The target is translation initiation factor IF-1, a small bacterial protein that helps the ribosome begin protein synthesis.

Target sequence: MSKSDVIEIEGVVIEKLPNTMFQVELENGHQVLAHISGKLRMNYIRILPGDKVTIELSPYDLSKGRIIWRDK

Starting minibinder, 90 residues: SMTLAEQLQALLDELKAGGDPDDIWRRAHEVLAEIPDRAVRSFFNAMVDDIMDGLADALKAPQEDETPEFFLGLFQVMTNEVDEYEKAQQ

This is the structural model for those sequences.
């Protein structure tokens, strides 16, 4: 089965917010408020403005998501 | 009868009162298991895991930006989002 029930999209981090949330601009131009996934946090992955990331979008609210991957 | 959001709020209140995080983590998944939409349930399950994993770490070795209060705040955010989801299902 594909991951068609989960929307994953690439974006660029615009700003780190005070509560460990991130404003991310998606490839389609929309902006998402996302938190870092526990897996990335556990592996000490730091997310900085300008980083290219993969976001798992909330299926209920497409302006919300989880950062699940960081590209170089 | 209590909504899923009211049940999650009660769990958050228990966490704030010093309740056992491992027990509350399991019970949060039990609450979210009642969500019939598989994609929505899966997203909230992942979110509760992100929150509770972070809380466990913060309780052991709190860092400036990742305090227990931040993760309790994220739990409140999740609770509010479940509330909005439930209301939209009317």
């Amino acid at each position: 089965m594909s991951k068609s029930d989960v929307i994953e999209i690439e974006g660029v981090v615009i700003e780190k917010l005070p509560n460990t949330m991130f404003q991310v601009e998606l490839e389609n131009g929309h902006q998402v408020l996302a938190h870092i996934s526990g897996k990335l946090r556990m592996n000490y992955i730091r997310i900085l403005p300008g980083d290219k990331v993969t976001i798992e979008l909330s299926p209920y609210d497409l302006s919300k998501g989880r950062i699940i991957w960081r590209d170089k | 009868s209590m909504t899923l959001a009211e049940q999650l709020q009660a769990l958050l209140d228990e966490l704030k009162a010093g309740g056992d995080p491992d027990d509350i983590w399991r019970r949060a998944h039990e609450v979210l298991a009642e969500i019939p939409d598989r994609a929505v349930r899966s997203f909230f399950n992942a979110m509760v895991d992100d929150i509770m994993d972070g809380l466990a770490d913060a309780l052991k070795a709190p860092q400036e930006d990742e305090t227990p209060e931040f993760f309790l705040g994220l739990f409140q955010v999740m609770t509010n989002e479940v509330d909005e989801y439930e209301k939209a299902q009317q």

The site on IF-1 spans strands, loops and short helical stretches. On one side, target residues E56 to Y60 form a packing surface with G65 and R66. Target H35 and G38 lie between that surface and a second region around N19, T20 and M21, with the charged D5, K16, R41 and K64 also within reach. The binder meets this site with its third and fourth helices and the loop joining them.

Every structure and every effect on binding described here is a computational prediction, not a measurement. Each mutant is built from, and compared with, the parent sequence, meaning the best design up to that point.

## Mutant 1: V40W and D57Y

Two residues in binder helix 3 become large aromatics: V40, which rests against target P59, and D57, which forms a salt bridge with target R41. The pair is predicted to be severely damaging, and no reliable bound arrangement emerges. Tryptophan may be too bulky beside the P59 loop, and tyrosine gives up a complementary charge, but the two effects cannot be separated.

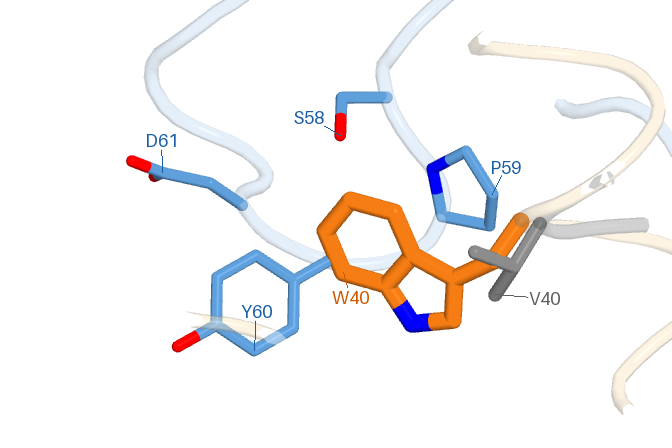
V40W, with the mutant laid onto the parent's pose, shows the old side chain in gray, the new one in orange and target S58, P59, Y60 and D61 in blue. Here and below, any dashes link polar atoms that lie close in one sampled model; a bond that most other predictions lack is treated as absent in the text.

## Mutant 2: F43L and A46E

Binder F43, in helix 3, lies across target E56, L57, S58, P59, G65 and R66, while nearby binder A46 also touches R66. With leucine and glutamate in their places, the mutant underperforms badly in silico and cannot be placed on the target with confidence. Leucine probably covers this surface less well than a flat ring. Glutamate could in principle pair with arginine, but may lack room where alanine sits.

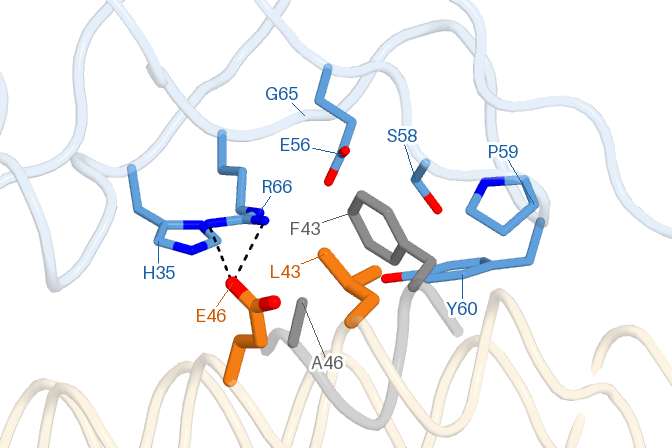
F43L and A46E are shown with target H35, E56, P59, Y60 and R66.

## Mutant 3: F43N and D57Q

Amide side chains replace both the binder's F43 ring, on the surface around target P59, and its D57, the partner of target R41. The predicted damage is large, again without a dependable model of the complex. A small, polar asparagine seems a poor substitute for broad aromatic packing, although the charge at position 57 disappears at the same time.

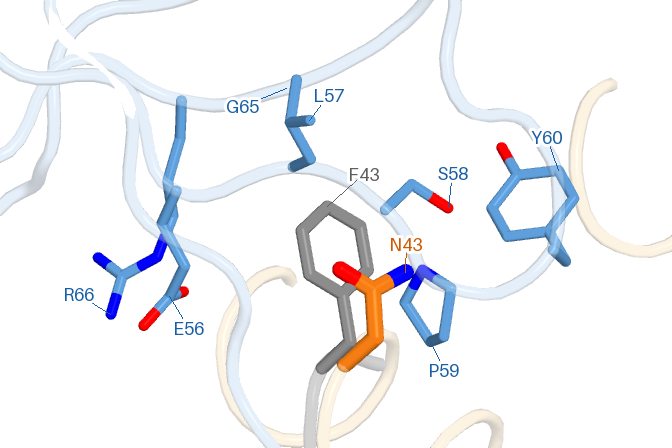
F43N faces target E56 to Y60, G65 and R66.

## Mutant 4: F71A

In helix 4, binder F71 only grazes target R41. Cutting it back to alanine is predicted to be highly advantageous. A71 makes no lasting contact with the target, and R41 loses both its salt bridge to binder D57 and a backbone hydrogen bond with binder D53.

The contacts do not explain the gain. One possibility is that removing a bulky, poorly used ring lets the helices settle better on the site. F71A is carried forward in the parent sequence.

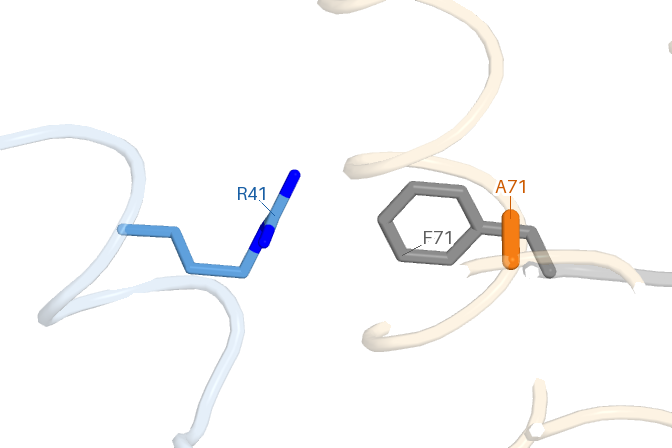
F71A is shown beside target R41.

## Mutant 5: F43W and L74E

Binder F43, which now also reaches target Y60, grows to tryptophan. In helix 4, binder L74, which leans on target H35, becomes glutamate. This mutant underperforms the parent sequence by a wide margin in silico.

W43 keeps the old contacts and adds target H35, while E74 hydrogen-bonds to target T20 and pairs with target R41. Elsewhere, binder D50 gains a backbone hydrogen bond with R41 but loses its hydrogen bond to H35, and binder V40 and A46 part from target Y60 and R66, respectively. The new contacts seem to come at the expense of a better fit.

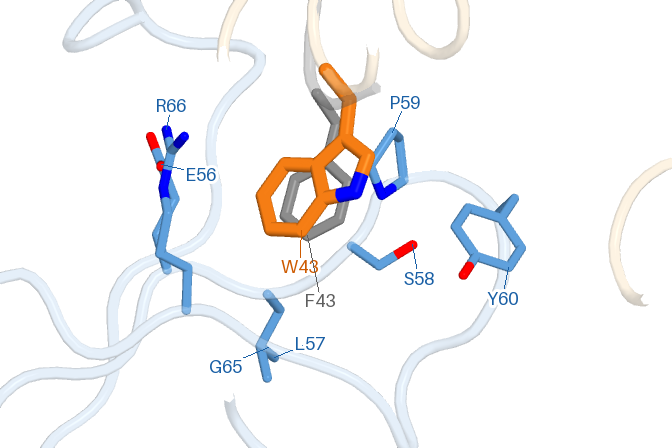
F43W lies by target E56 to Y60, G65 and R66.

## Mutant 6: A39E and F43H

Binder A39 touches target P59 one helical turn away from the F43 ring, which spans P59 and its surroundings. Changing them to glutamate and histidine is predicted to be very damaging. E39 still meets P59 but brings a negative charge up against target D5. H43 retains only target S58, P59 and Y60, and binder V40 loses Y60. Charge repulsion and reduced packing may both contribute.

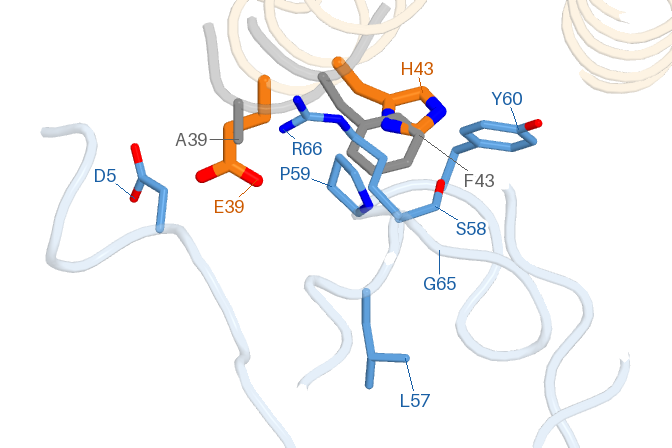
F43H and A39E appear with target D5, S58, P59, Y60 and R66.

## Mutant 7: S42N and M47F

Both substitutions fall in helix 3, where binder S42 has no persistent target partner and binder M47 sits against target H35. The mutant outperforms the parent sequence in silico. N42 remains unengaged, F47 keeps the contact with H35, and binder L74 now also reaches target M21.

A rigid aromatic ring may fit against histidine better than flexible methionine does. That makes M47F the likelier contributor, though it is not tested alone. Both substitutions are kept.

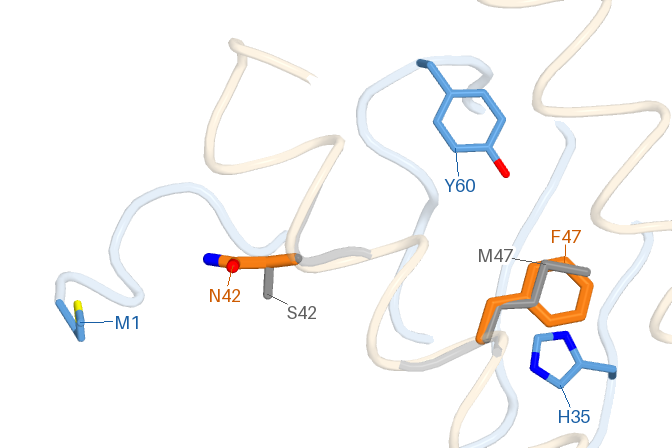
M47F and S42N are shown with target M1, H35 and Y60.

## Mutant 8: F43Y and F44I

Binder F43, spread between target P59 and R66, gains a hydroxyl group, and its neighbour F44, which contacts target Y60, becomes isoleucine. Together they are predicted to be strongly damaging.

Y43 touches only target S58, P59 and R66, and I44 has no stable target contact. Binder L74 loses target M21, while binder D53 and A61 pick up target G38 and Y44, suggesting a shift across the interface. Losing the ring at position 44 may unsettle the fit, but this mutant cannot assign the cause.

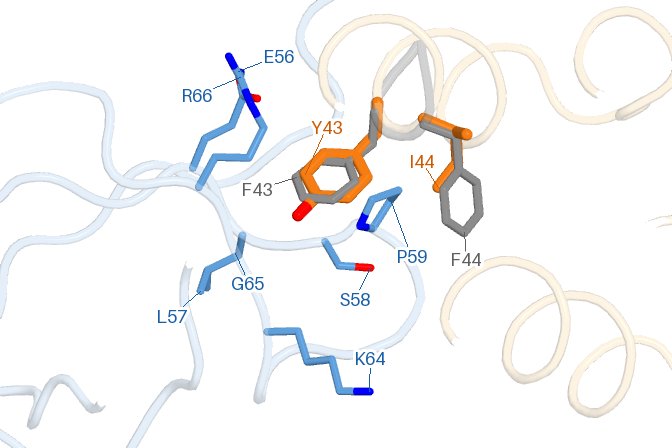
F43Y and F44I sit near target S58, P59, K64 and R66.

## Mutant 9: E81K

Binder E81, in helix 4, lies against target Y60 and K64, with a hydrogen bond to the first and a salt bridge to the second. With lysine here, the design underperforms drastically in silico and yields no trustworthy bound structure. The likely reason is that charge reversal turns attraction to K64 into repulsion and also removes a hydrogen-bond acceptor for Y60.

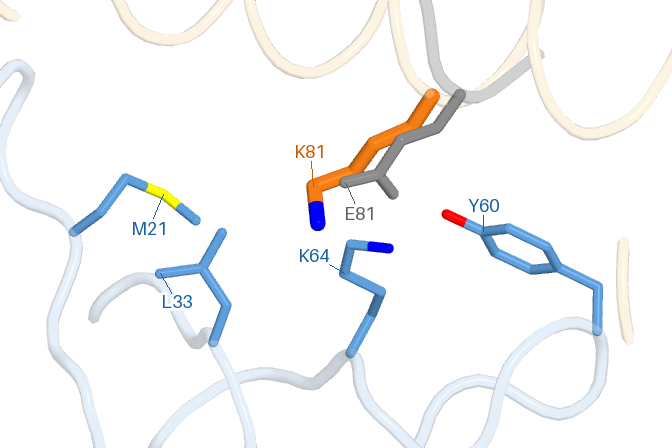
E81K is shown with target M21, L33, Y60 and K64.

## Mutant 10: D53T and F70A

Threonine replaces binder D53, which contacts target M42 from helix 3. Alanine replaces binder F70, which lies on target T20 and R41 from helix 4. The combination is predicted to be advantageous.

T53 nestles against target G38 as well as M42, and A70 meets target N19. Uncharged and bearing a methyl group, threonine plausibly suits a methionine neighbour better than aspartate does, while alanine may let helix 4 approach the N19 loop. Either could account for the gain, and both enter the parent sequence.

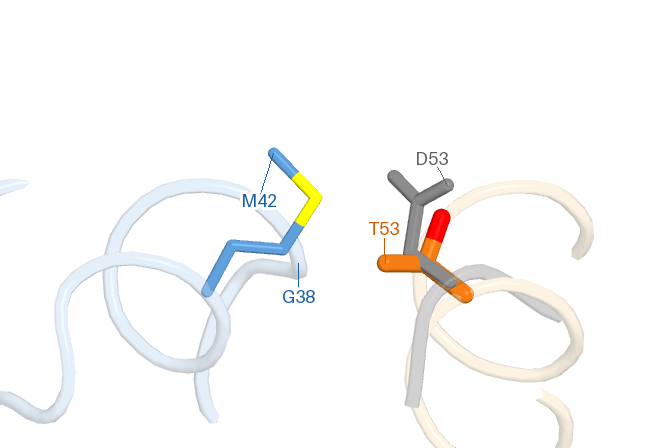
D53T is shown next to target G38 and M42.

## Mutant 11: R38M and Y85P

In helix 3, binder R38 forms a salt bridge with target D5, and late in helix 4, binder Y85 rests on target Y60. Substituting methionine and proline gives a mutant that underperforms heavily in silico. M38 touches target S2 instead of D5, and P85 has no consistent partner. Beyond those lost contacts, proline probably distorts the helix, since it cannot donate a backbone hydrogen bond.

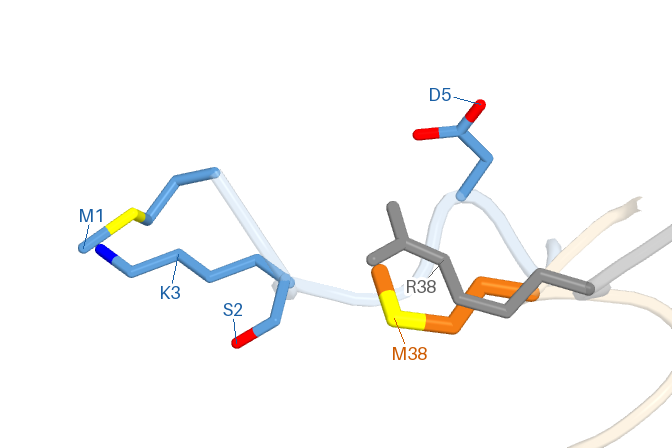
R38M appears with target M1, S2, K3 and D5.

## Mutant 12: L72F

Binder L72, in helix 4, has no regular contact with the target. Phenylalanine here is predicted to be tolerated, with essentially no change. F72 does not engage the target either, which probably explains the indifference, although binder V77 does lose touch with target M21. The parent sequence keeps leucine.

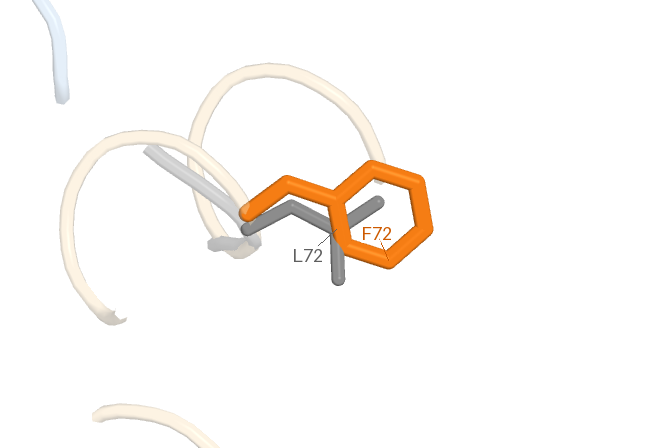
L72F is shown with no target residue close enough to be drawn.

## Mutant 13: F43Y and L72Y

Tyrosine goes into two binder positions: F43, on the surface around target P59 and R66, and the unengaged L72. In silico, the mutant is about level with the parent sequence, which is retained.

Y43 gives up target E56 and L57 but holds S58, P59, Y60, G65 and R66. Y72 finds no steady partner, and the salt bridge from binder E81 to target K64 is lost. Tyrosine apparently preserves enough ring packing. This casts suspicion on F44I in mutant 8, although that mutant has a different parent.

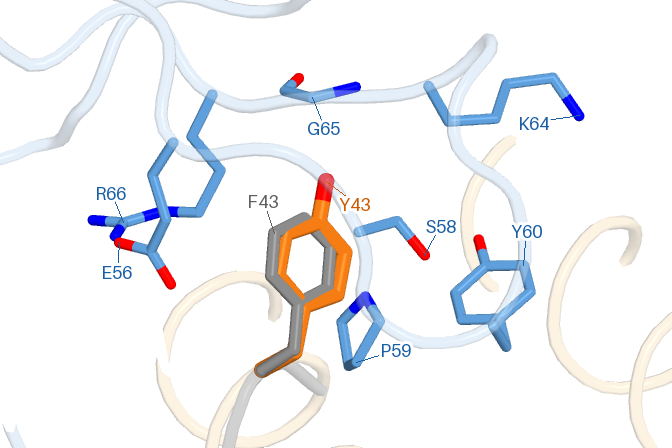
F43Y is shown among target E56, S58, P59, Y60, K64, G65 and R66.

## Mutant 14: A70L and L74V

On helix 4, binder A70, which touches target N19, is enlarged, while binder L74, which contacts target M21 and H35, is shortened. The exchange is predicted to be damaging. L70 merely brushes target N19 and T20, and V74 only skims N19, M21 and H35. Valine may lack the reach needed at position 74, and leucine at 70 may hold the helix away from the target.

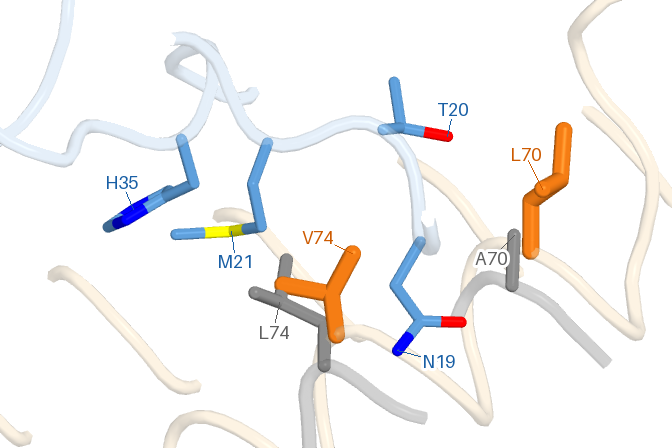
L74V and A70L face target N19, T20, M21 and H35.

## Mutant 15: D50L and G73H

Binder D50, in helix 3, fits against target H35, S37 and G38. It hydrogen-bonds to H35 and the G38 backbone and forms a salt bridge with target R66. It becomes leucine, while binder G73, in glancing contact with target N19 from helix 4, becomes histidine.

The mutant underperforms severely in silico, leaving the binder's placement uncertain. Leucine is similar to aspartate in shape but can make none of those polar interactions, which is a likely cause. Histidine may also crowd the N19 loop.

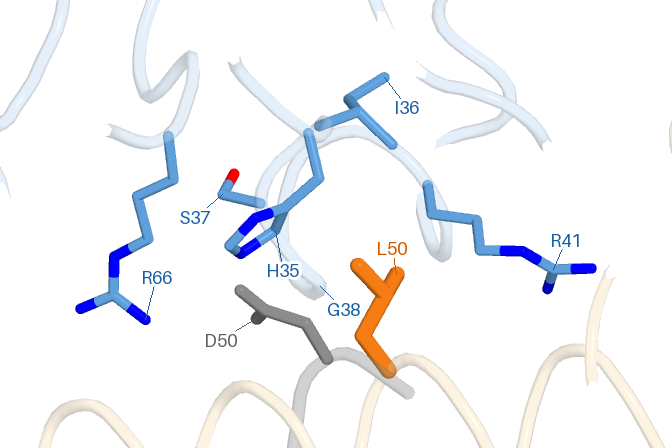
D50L is shown with target H35, I36, S37, G38, R41 and R66.

## Mutant 16: F43I and D50A

Isoleucine replaces the binder's F43 ring beside target P59, and alanine replaces binder D50, the link to target H35, G38 and R66. These substitutions are predicted to be highly damaging, and no convincing complex forms in the model. Helix 3 presumably loses both a flat packing surface and a polar anchor, though the share of each is unknown.

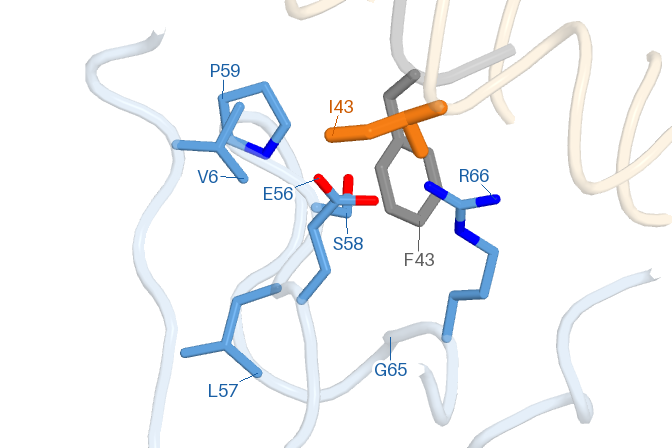
F43I appears with target V6, E56 to P59, G65 and R66.

## Mutant 17: F43W and F47W

Two binder phenylalanines become tryptophans: F43, on the target surface around P59, and F47, against target H35. The result underperforms the parent sequence in silico.

W43 keeps the same partners, and W47 even adds a hydrogen bond to H35, so the local contacts do not explain the decline. Further away, binder V77 leaves target M21, and binder E81 takes the place of E84 near the like-charged target D61. The larger rings may be nudging helix 4 out of position.

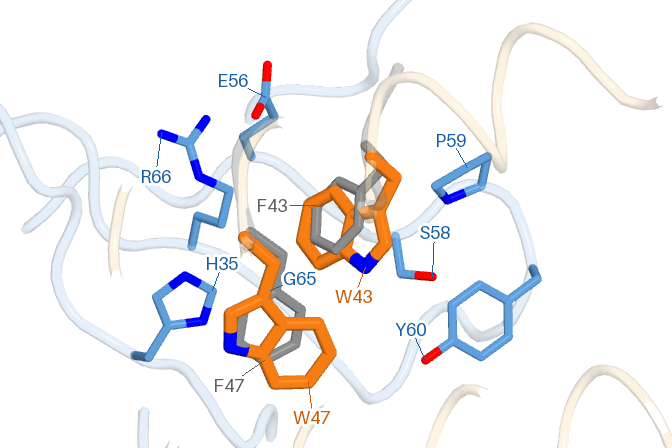
F43W and F47W are shown with target H35, E56, P59, Y60 and R66.

## Mutant 18: V40L and F43Y

Binder V40 and F43 both lie against target P59 and Y60, with F43 extending to E56 and R66. Leucine and tyrosine at these positions are predicted to be tolerated, with no clear gain or loss.

L40 keeps both partners, while Y43 lets go of E56 and Y60. Target Y60 also loses binder F44 and its hydrogen bond with binder E81, but gains binder A88, and binder V77 slips off target M21. These conservative changes seem to redistribute the packing without improving it, and neither is kept.

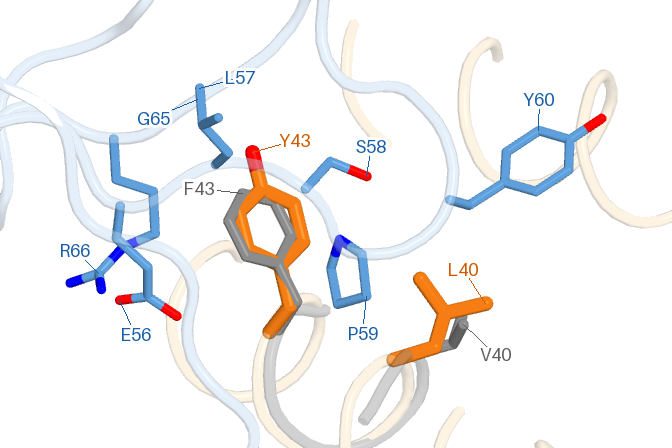
F43Y and V40L lie by target E56 to Y60, G65 and R66.

## What IF-1 wants from a binder

The best design is mutant 10, which carries S42N, M47F, D53T, F70A and F71A and far outperforms the starting sequence in silico.

Final sequence: SMTLAEQLQALLDELKAGGDPDDIWRRAHEVLAEIPDRAVRNFFNAFVDDIMTGLADALKAPQEDETPEAALGLFQVMTNEVDEYEKAQQ

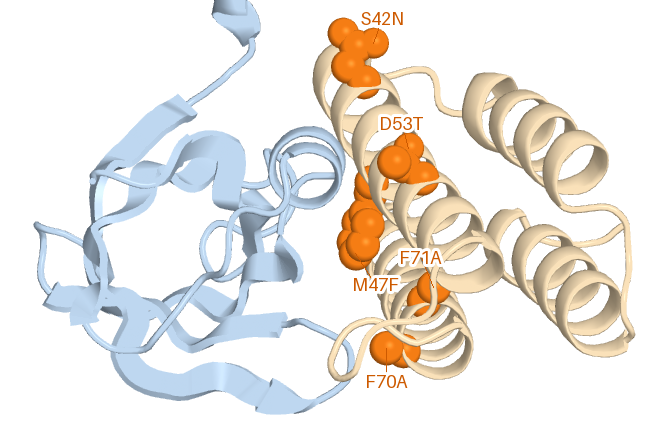
The final complex has the target in pale blue and the binder in pale orange, with side chains that differ from the start as orange spheres.

On binder helix 3, the predictions favor aromatic packing alongside a polar anchor. Position 43 suits phenylalanine against the target surface around P59 and R66, with tyrosine tolerated in some combinations. Every mutant with an aliphatic residue, asparagine, histidine or tryptophan there underperforms, though each also carries a second substitution. The favored design has phenylalanines at 44 and 47 for target Y60 and H35, aspartate at 50 for target H35, G38 and R66, and threonine at 53 beside target M42. It keeps small side chains at 39 and 46 and a modest aliphatic one at 40.

On helix 4, the predictions favor alanine over phenylalanine at 71 and, in combination with T53, at 70. They also favor keeping leucine at 74 to reach target M21 and H35, and tyrosine at 85 against target Y60. Charges are best matched to the target's, with binder E81 facing K64 and binder R38 facing D5.

The changes to avoid, as predicted, are a positive charge at 81 and, less certainly, an acid beside target D5, proline within helix 4 or a nonpolar residue at 50. Extra contacts alone are a poor guide, since the largest predicted gain comes from making a side chain smaller.